# Fitting a minibinder to a TF-B3 domain-containing protein

The starting design is an 89-residue minibinder that lays its β-sheet across a TF-B3 domain-containing protein from Paniceae.

Target sequence: MQVCRPVLVLRKPLVMSYLSRQQNYLGITRAEYDRCFRRPGLLTADEHGGVHGRGGLPLRALDRRGVQHRMVLAHLKKTYRLRAGWGRFLRNAGVRQDDGGHVGDVVEVWAFRSPAWGTKLGLVLLHYTKEEDAQMTMEMSSRRRRSPCRQPSRLCP

Starting design: MSESYFELVSSDFVLDAAVTERRIVILLNIPKAREVKVLVVRASDFDEEEVEKILRILARELRKTVKVSEEEIEEIKKLLKEILEEVKK

Here is the predicted structure of the unmutated complex.
């Protein structure tokens, strides 16, 4: 039985179409699917076939609080979609659908496999506000400067 | 992409962790309960105090379904301290 460490698969900004209550899915371009799911071998051949089959590939996702959301990864036309539980995930993350104030927020898609779930593909979906993401980026820059650091007093002015 | 991975395999659970510049993602896998629990922490928030907090959370989650020895708790603590050293780099 294979145990698979969590890996960051995809990081996307939210746009209005991903916030649409009517559409109710996260869009994934073919290029993203190929680069992040297919080429790295993240999916088995059967799973890849399931994504393209009728009904798509059902899978479980955890949010940052550990709440499970049933999702479907599916191919439609020339794109891919993560749907079904998408709206519930947004709501549990404090994201209001049809609210443009969330445009630019970041969603990270992480993937793992666990013997607890029969080695089926699982996801972790993480939402960060654009403010949270910007703050993390600032903190990363500050830590990098600290590593080959000049004296902090020069940074005071 | 600079990522580091850590794993602790025990008879009744598996801990897997990914460490990146932005965040640490920890999965607690409990096959007997068919459960996966997740903890997500900002890398900038990960310090000695956070190690102790996470250790308490993991121990509590494990004790819901399995018996956890003192040796296993120390191994988890050791793994978390290894993650802390990675974050300090």
């Amino acid at each position: 039985m294979q145990v698979c460490r969590p890996v960051l698969v995809l990081r996307k900004p939210l746009v209005m179409s991903y916030l649409s209550r009517q559409q109710n899915y996260l869009g994934i371009t073919r290029a993203e699917y190929d680069r992040c799911f297919r080429r790295p071998g993240l999916l088995t051949a059967d799973e890849h076939g399931g994504v393209h089959g009728r009904g798509g590939l059902p899978l479980r996702a955890l949010d940052r609080r550990g709440v499970q959301h049933r999702m479907v990864l599916a191919h439609l036309k020339k794109t891919y979609r993560l749907r079904a539980g998408w709206g519930r995930f947004l709501r549990n993350a404090g994201v209001r659908q049809d609210d443009g104030g969330h445009v630019g927020d970041v969603v990270e898609v992480w993937a793992f496999r666990s013997p607890a779930w029969g080695t089926k593909l699982g996801l972790v979906l993480l939402h960060y506000t654009k403010e949270e993401d910007a703050q993390m980026t600032m903190e990363m820059s500050s830590r990098r400067r600290r590593s080959p650091c000049r004296q902090p007093s020069r940074l005071c002015p | 992409m600079s990522e580091s991975y850590f794993e602790l395999v025990s008879s009744d659970f598996v801990l897997d962790a990914a460490v990146t510049e932005r965040r640490i993602v920890i999965l607690l896998n409990i096959p007997k309960a068919r459960e996966v629990k997740v903890l997500v922490v900002r890398a900038s928030d990960f310090d000695e105090e956070e190690v102790e907090k996470i250790l308490r959370i993991l121990a509590r989650e494990l004790r819901k379904t399995v018996k956890v020895s003192e040796e296993e708790i120390e191994e988890i603590k050791k793994l978390l301290k290894e993650i802390l050293e990675e974050v300090k780099k």

The binder's first two strands lie by target R5 and P6. Its third and fourth cover a largely hydrophobic surface that includes target L62, W110 and F112, while its E21 and R22 meet a target helix. Every structure and change in binding here is computed, not measured. Each design is compared with the baseline, the best design so far.

## 1. D16H and A18E

Q: Binder D16 rests against target R5, and A18 against target P6 and W110. Are D16H and A18E a good or bad idea?

A: Bad idea; predicted binding drops sharply. H16 moves to target C4, and E18 forms a salt bridge with target R5. Crowding a charge against two rings may outweigh that bridge, though either mutation could be responsible.

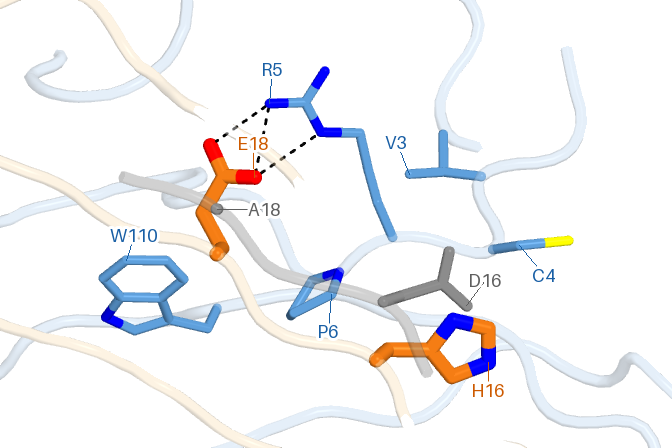
D16H and A18E near target C4, R5, P6 and W110, with old side chains gray, new ones orange and target residues blue. Each close-up shows one of several predicted models, with close polar atoms joined by dashes; the text counts only contacts that most of the models share.

## 2. D16Y and L27F

Q: Binder D16 touches target R5, and L27 meets target P6 and F112. What do D16Y and L27F do to affinity?

A: They lower it greatly in the prediction. Y16 spreads over target C4, R5 and P6, while F27 trades target F112 for V124. The binder shifts and sheds other contacts, suggesting too much added bulk.

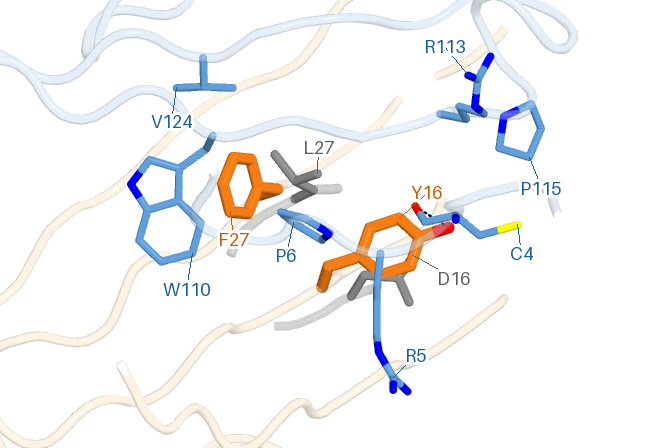
D16Y and L27F near target C4, R5, P6 and V124.

## 3. E35Y

Q: Binder E35, on strand 4, grazes target A116 and W117. Does binding get worse or better with E35Y?

A: Worse, by prediction. Y35 only brushes target A116, and such faint contacts leave the loss unexplained.

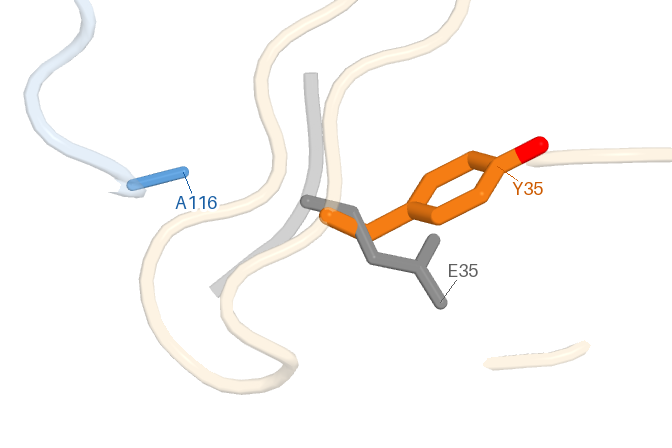
E35Y beside target A116.

## 4. S4K and Y5P

Q: On strand 1, binder S4 has no stable partner and Y5 leans on target R5. Keep S4K and Y5P, cut them, or indifferent?

A: Indifferent; predicted binding is flat, so the baseline stays. Both new residues just skim target R5, while binder T20 gains contact with target W110. The tyrosine appears dispensable in this pairing.

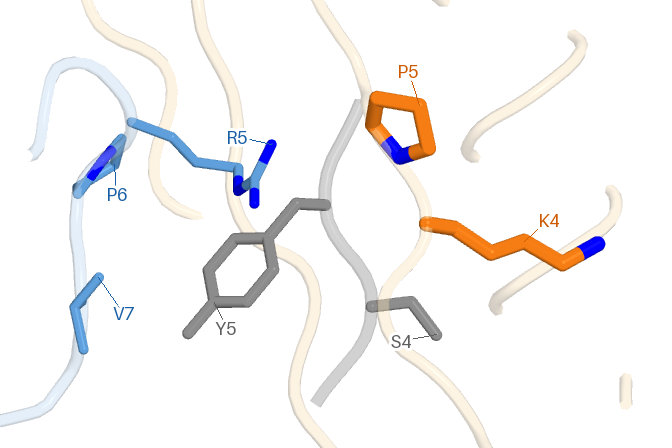
S4K and Y5P near target R5, P6 and V7.

## 5. R23H

Q: Binder R23, on strand 3, forms a salt bridge with target E108, hydrogen-bonds to target Y128 and touches target W110 and M136, close to the target's positive R11. Is R23H a good or bad idea?

A: Neither, really. Computed binding holds steady and the baseline stands. H23 hydrogen-bonds to target E108 and Y128, so a positive charge seems unnecessary here.

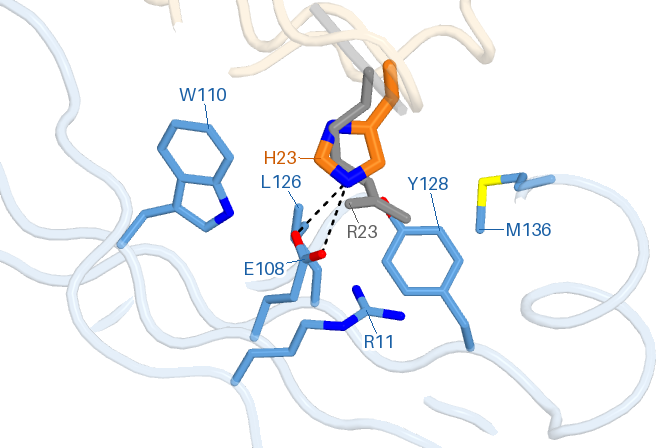
R23H among target R11, E108, W110 and Y128.

## 6. V38M and R42I

Q: On strand 4, binder V38 touches target L62, while R42 lies on target M136 and pairs with target E139. What do V38M and R42I do to affinity?

A: They are predicted to lower it steeply. M38 additionally reaches target R64 and V124, but I42 cannot form the salt bridge, and binder E21 and V36 lose contacts. The longer methionine may disturb the fit, although neither mutation is isolated.

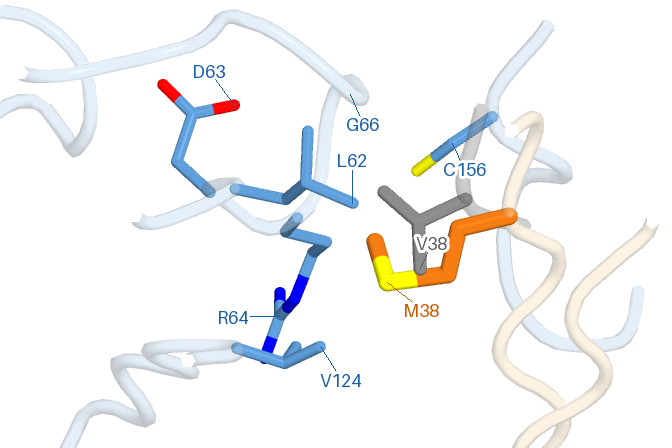
V38M near target L62, R64 and V124.

## 7. E3Q and A18G

Q: Binder E3, in a loop, grazes target L8, and A18 sits against target P6 and W110. Does binding get worse or better with E3Q and A18G?

A: Better, most likely: predicted binding improves, and both mutations join the baseline. Q3 lies against target L8 and hydrogen-bonds to its backbone. G18 has little contact, but binder T20 now reaches target L8 and W110. The new bond, a closer approach, or both may help.

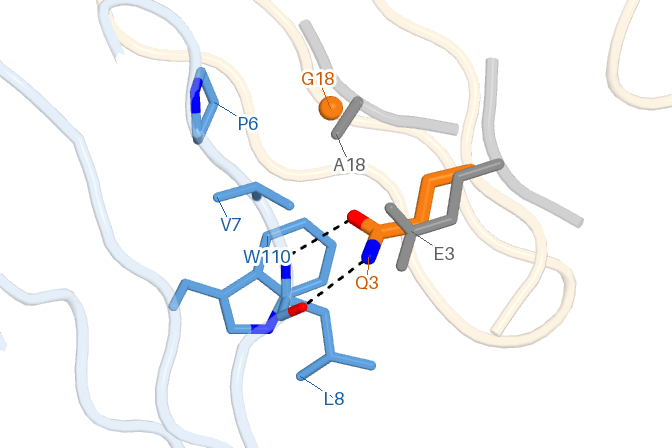
E3Q and A18G near target P6, L8 and W110.

## 8. Q3I and E7L

Q: Binder Q3 bonds to the backbone of target L8, and E7 brushes target R5. Keep Q3I and E7L, cut them, or indifferent?

A: Cut; predicted binding worsens greatly. I3 meets target V7 and W110, but its side chain cannot hydrogen-bond, and L7 finds no lasting partner. Losing the bond or the negative charge near target R5 could explain it.

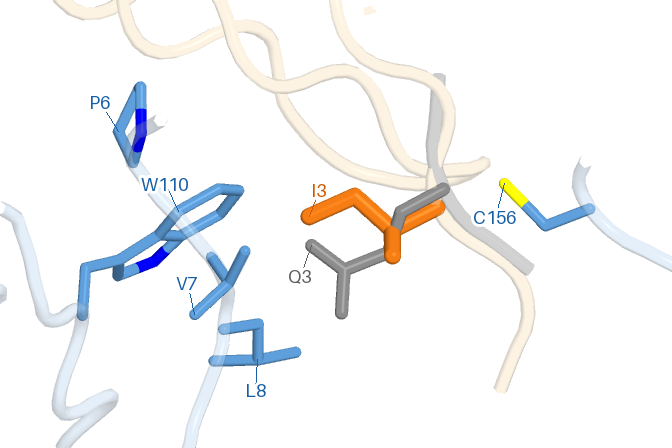
Q3I near target V7, L8 and W110.

## 9. E21V and V36A

Q: Binder E21 touches target M140 and pairs with target R144, while V36 nestles among target L62, F112 and W117. Are E21V and V36A a good or bad idea?

A: Bad idea; predicted binding falls heavily, and the binder cannot be placed reliably. Removing a salt bridge and shrinking a hydrophobic contact plausibly weakens two anchors at once.

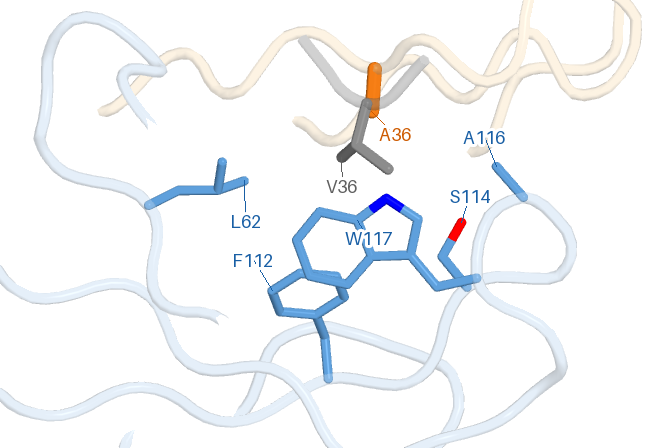
V36A, overlaid on the earlier pose, near target L62, F112 and W117.

## 10. R23K and L27Q

Q: Binder R23 bonds to target E108 and Y128, and L27 covers target P6 and F112. What do R23K and L27Q do to affinity?

A: They lower it substantially in the model. K23 keeps the salt bridge but loses the hydrogen bond to target Y128. Q27 puts a polar amide against the same nonpolar rings leucine covered. Either change could be costly.

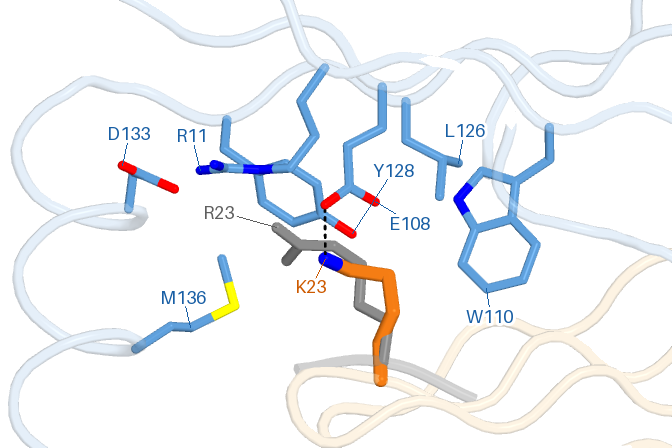
R23K near target E108, W110 and Y128.

## 11. A17S

Q: Binder A17, on strand 2, only grazes target P6. Does binding get worse or better with A17S?

A: Much worse, the prediction says. The binder adopts another pose, where S17 has no consistent partner. The original contact is too slight to explain this.

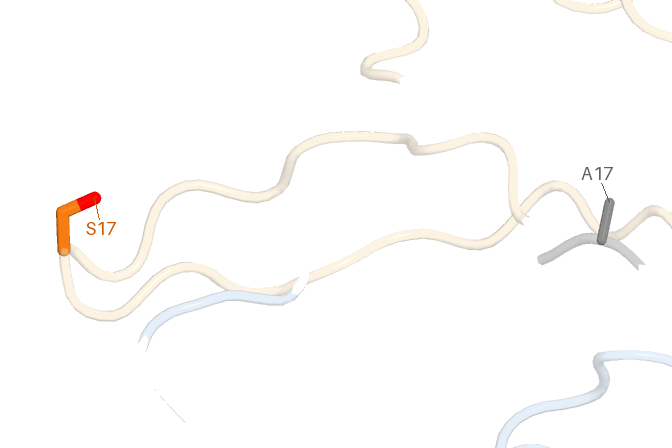
A17S with the old binder overlaid on the new pose and no target residue in range.

## 12. D16P

Q: Binder D16 lies against target R5. Keep D16P, cut it, or indifferent?

A: Cut; expected binding worsens sharply. The binder sits differently, with P16 making no regular contact. Proline can disrupt a strand, and all three replacements tried here remove a negative charge beside an arginine, which may matter too.

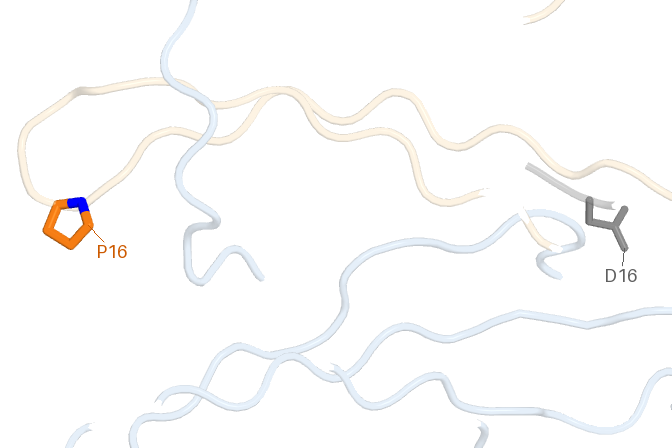
D16P with the old binder overlaid on the new pose and no target residue in range.

## 13. R42F

Q: In the current baseline, binder R42 touches target M136 without a salt bridge. Is R42F a good or bad idea?

A: Neither; modelled binding holds steady, and R42 stays. F42 leans on target Y128 instead, apparently an even trade. Losing arginine alone therefore seems unlikely to explain design 6, though that baseline differed.

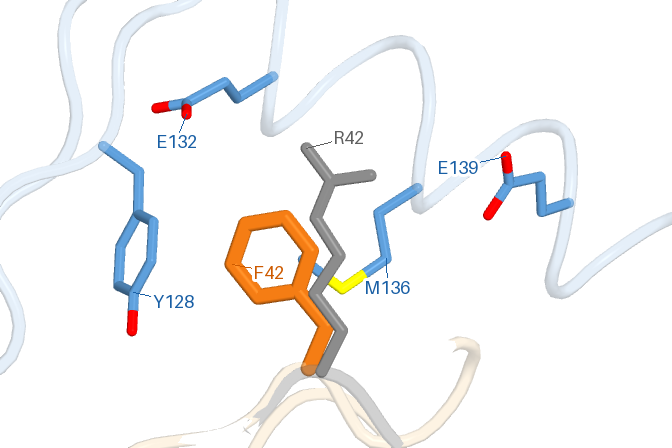
R42F near target Y128, E132, M136 and E139.

## 14. E21Q and V40M

Q: Binder E21 pairs with target R144 and touches target M140, while V40 meets target R64 and L126. What do E21Q and V40M do to affinity?

A: They lower it, by prediction. Q21 still touches target M140 but loses the salt bridge, and M40 keeps valine's partners. The missing charge is a plausible cause, though methionine may contribute.

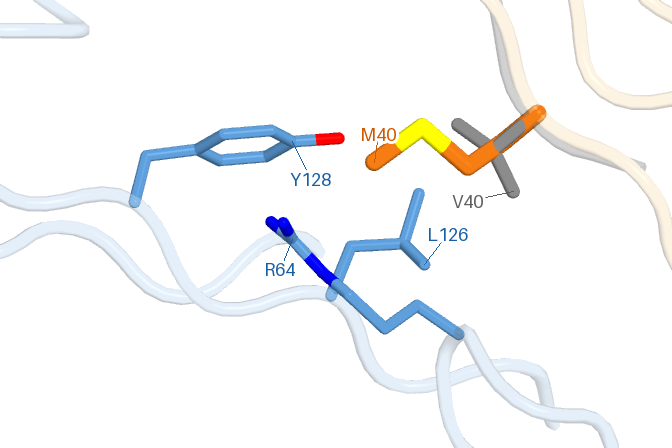
V40M near target R64 and L126.

## 15. R22D and V25I

Q: Binder R22 pairs with target D133, hydrogen-bonds to target T137 and touches target R11, M136 and M140. Binder V25 covers target P6 and W110. Does binding get worse or better with R22D and V25I?

A: Far worse, computationally. D22 loses both polar links and brings negative charge near target E108, while I25 adds contact with target V124. The charge reversal is the likelier culprit.

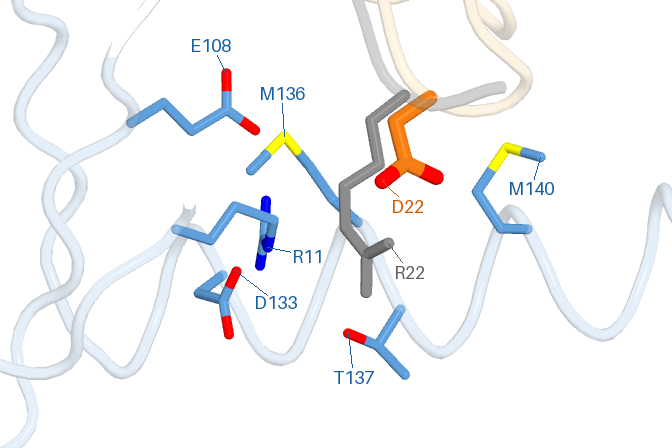
R22D near target E108, D133, T137 and M140.

## 16. R23T

Q: Binder R23 bonds to target E108 and Y128 and touches target M136, near target R11. Keep R23T, cut it, or indifferent?

A: Keep; predicted binding improves, and this becomes the baseline. T23 hydrogen-bonds to target E108 and Y128 and rests on target W110. Binder R22 gains a salt bridge to target E108, and R42 one to target E132. Histidine also removed the repulsion from target R11 without a gain, so threonine's smaller size may matter, leaving room for R22.

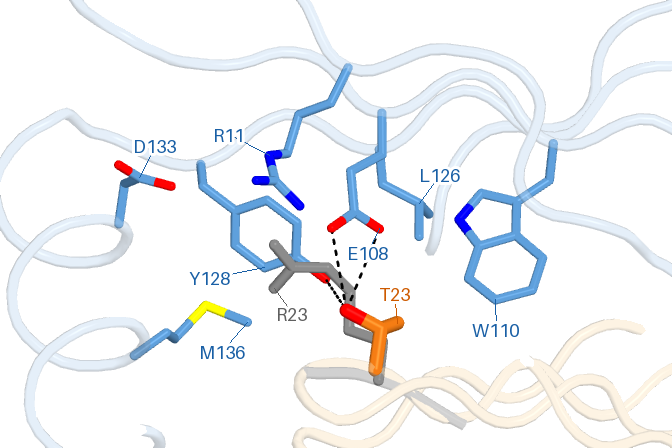
R23T among target R11, E108, W110 and Y128.

## 17. R22I

Q: Binder R22 now bridges target E108 and D133, bonds to target T137 and lies along target M136 and M140. Is R22I a good or bad idea?

A: Bad idea; predicted binding plunges. The pose changes and I22 has no settled partner. As with aspartate, losing a long positive side chain probably removes an anchor.

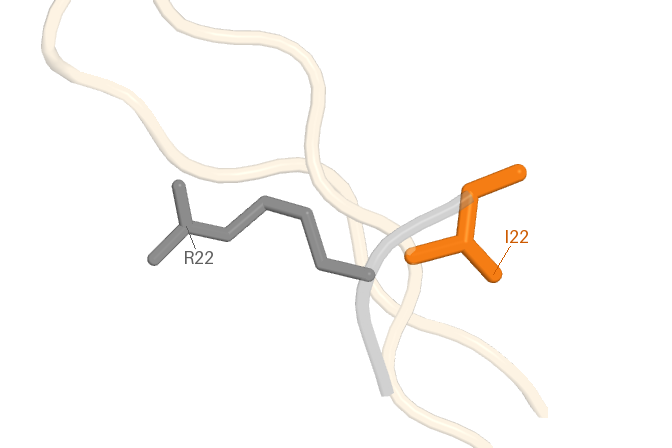
R22I with the old binder overlaid on the new pose and no target residue in range.

## What this target wants

The best design is number 16, carrying E3Q, A18G and R23T. It has a confidently modelled interface and is predicted to bind far better than the start.

Final design: MSQSYFELVSSDFVLDAGVTERTIVILLNIPKAREVKVLVVRASDFDEEEVEKILRILARELRKTVKVSEEEIEEIKKLLKEILEEVKK

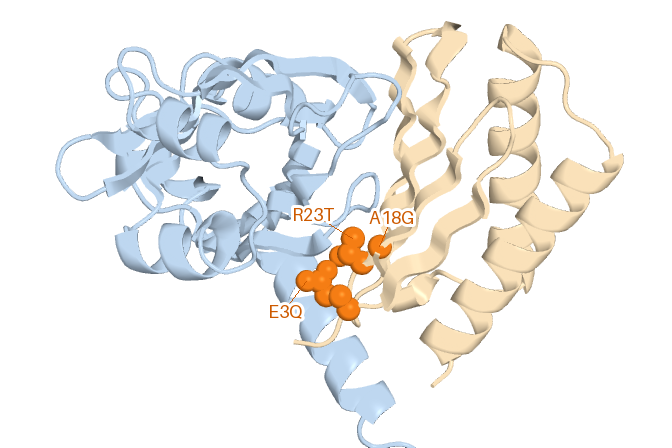
The final complex, with the target pale blue, the binder pale orange and mutated side chains as orange spheres.

The predictions favor arginine at binder position 22, reaching target E108 and D133, beside a small hydrogen-bonding residue at 23 for target E108 and Y128. With less certainty, because the evidence comes from paired mutations, they favor glutamate at 21 for target R144, glutamine at 3 for the backbone of target L8, and glycine at 18.

Across the sheet, they favor retaining the modest aliphatic side chains of binder V25, L27, V36, V38 and V40 over target W110, P6, F112, L62 and L126. Binder position 42 tolerates arginine or phenylalanine. The predictions argue against replacing binder D16, A17 or R22, placing tyrosine at 35, or enlarging the sheet's contact residues merely to touch more of the target.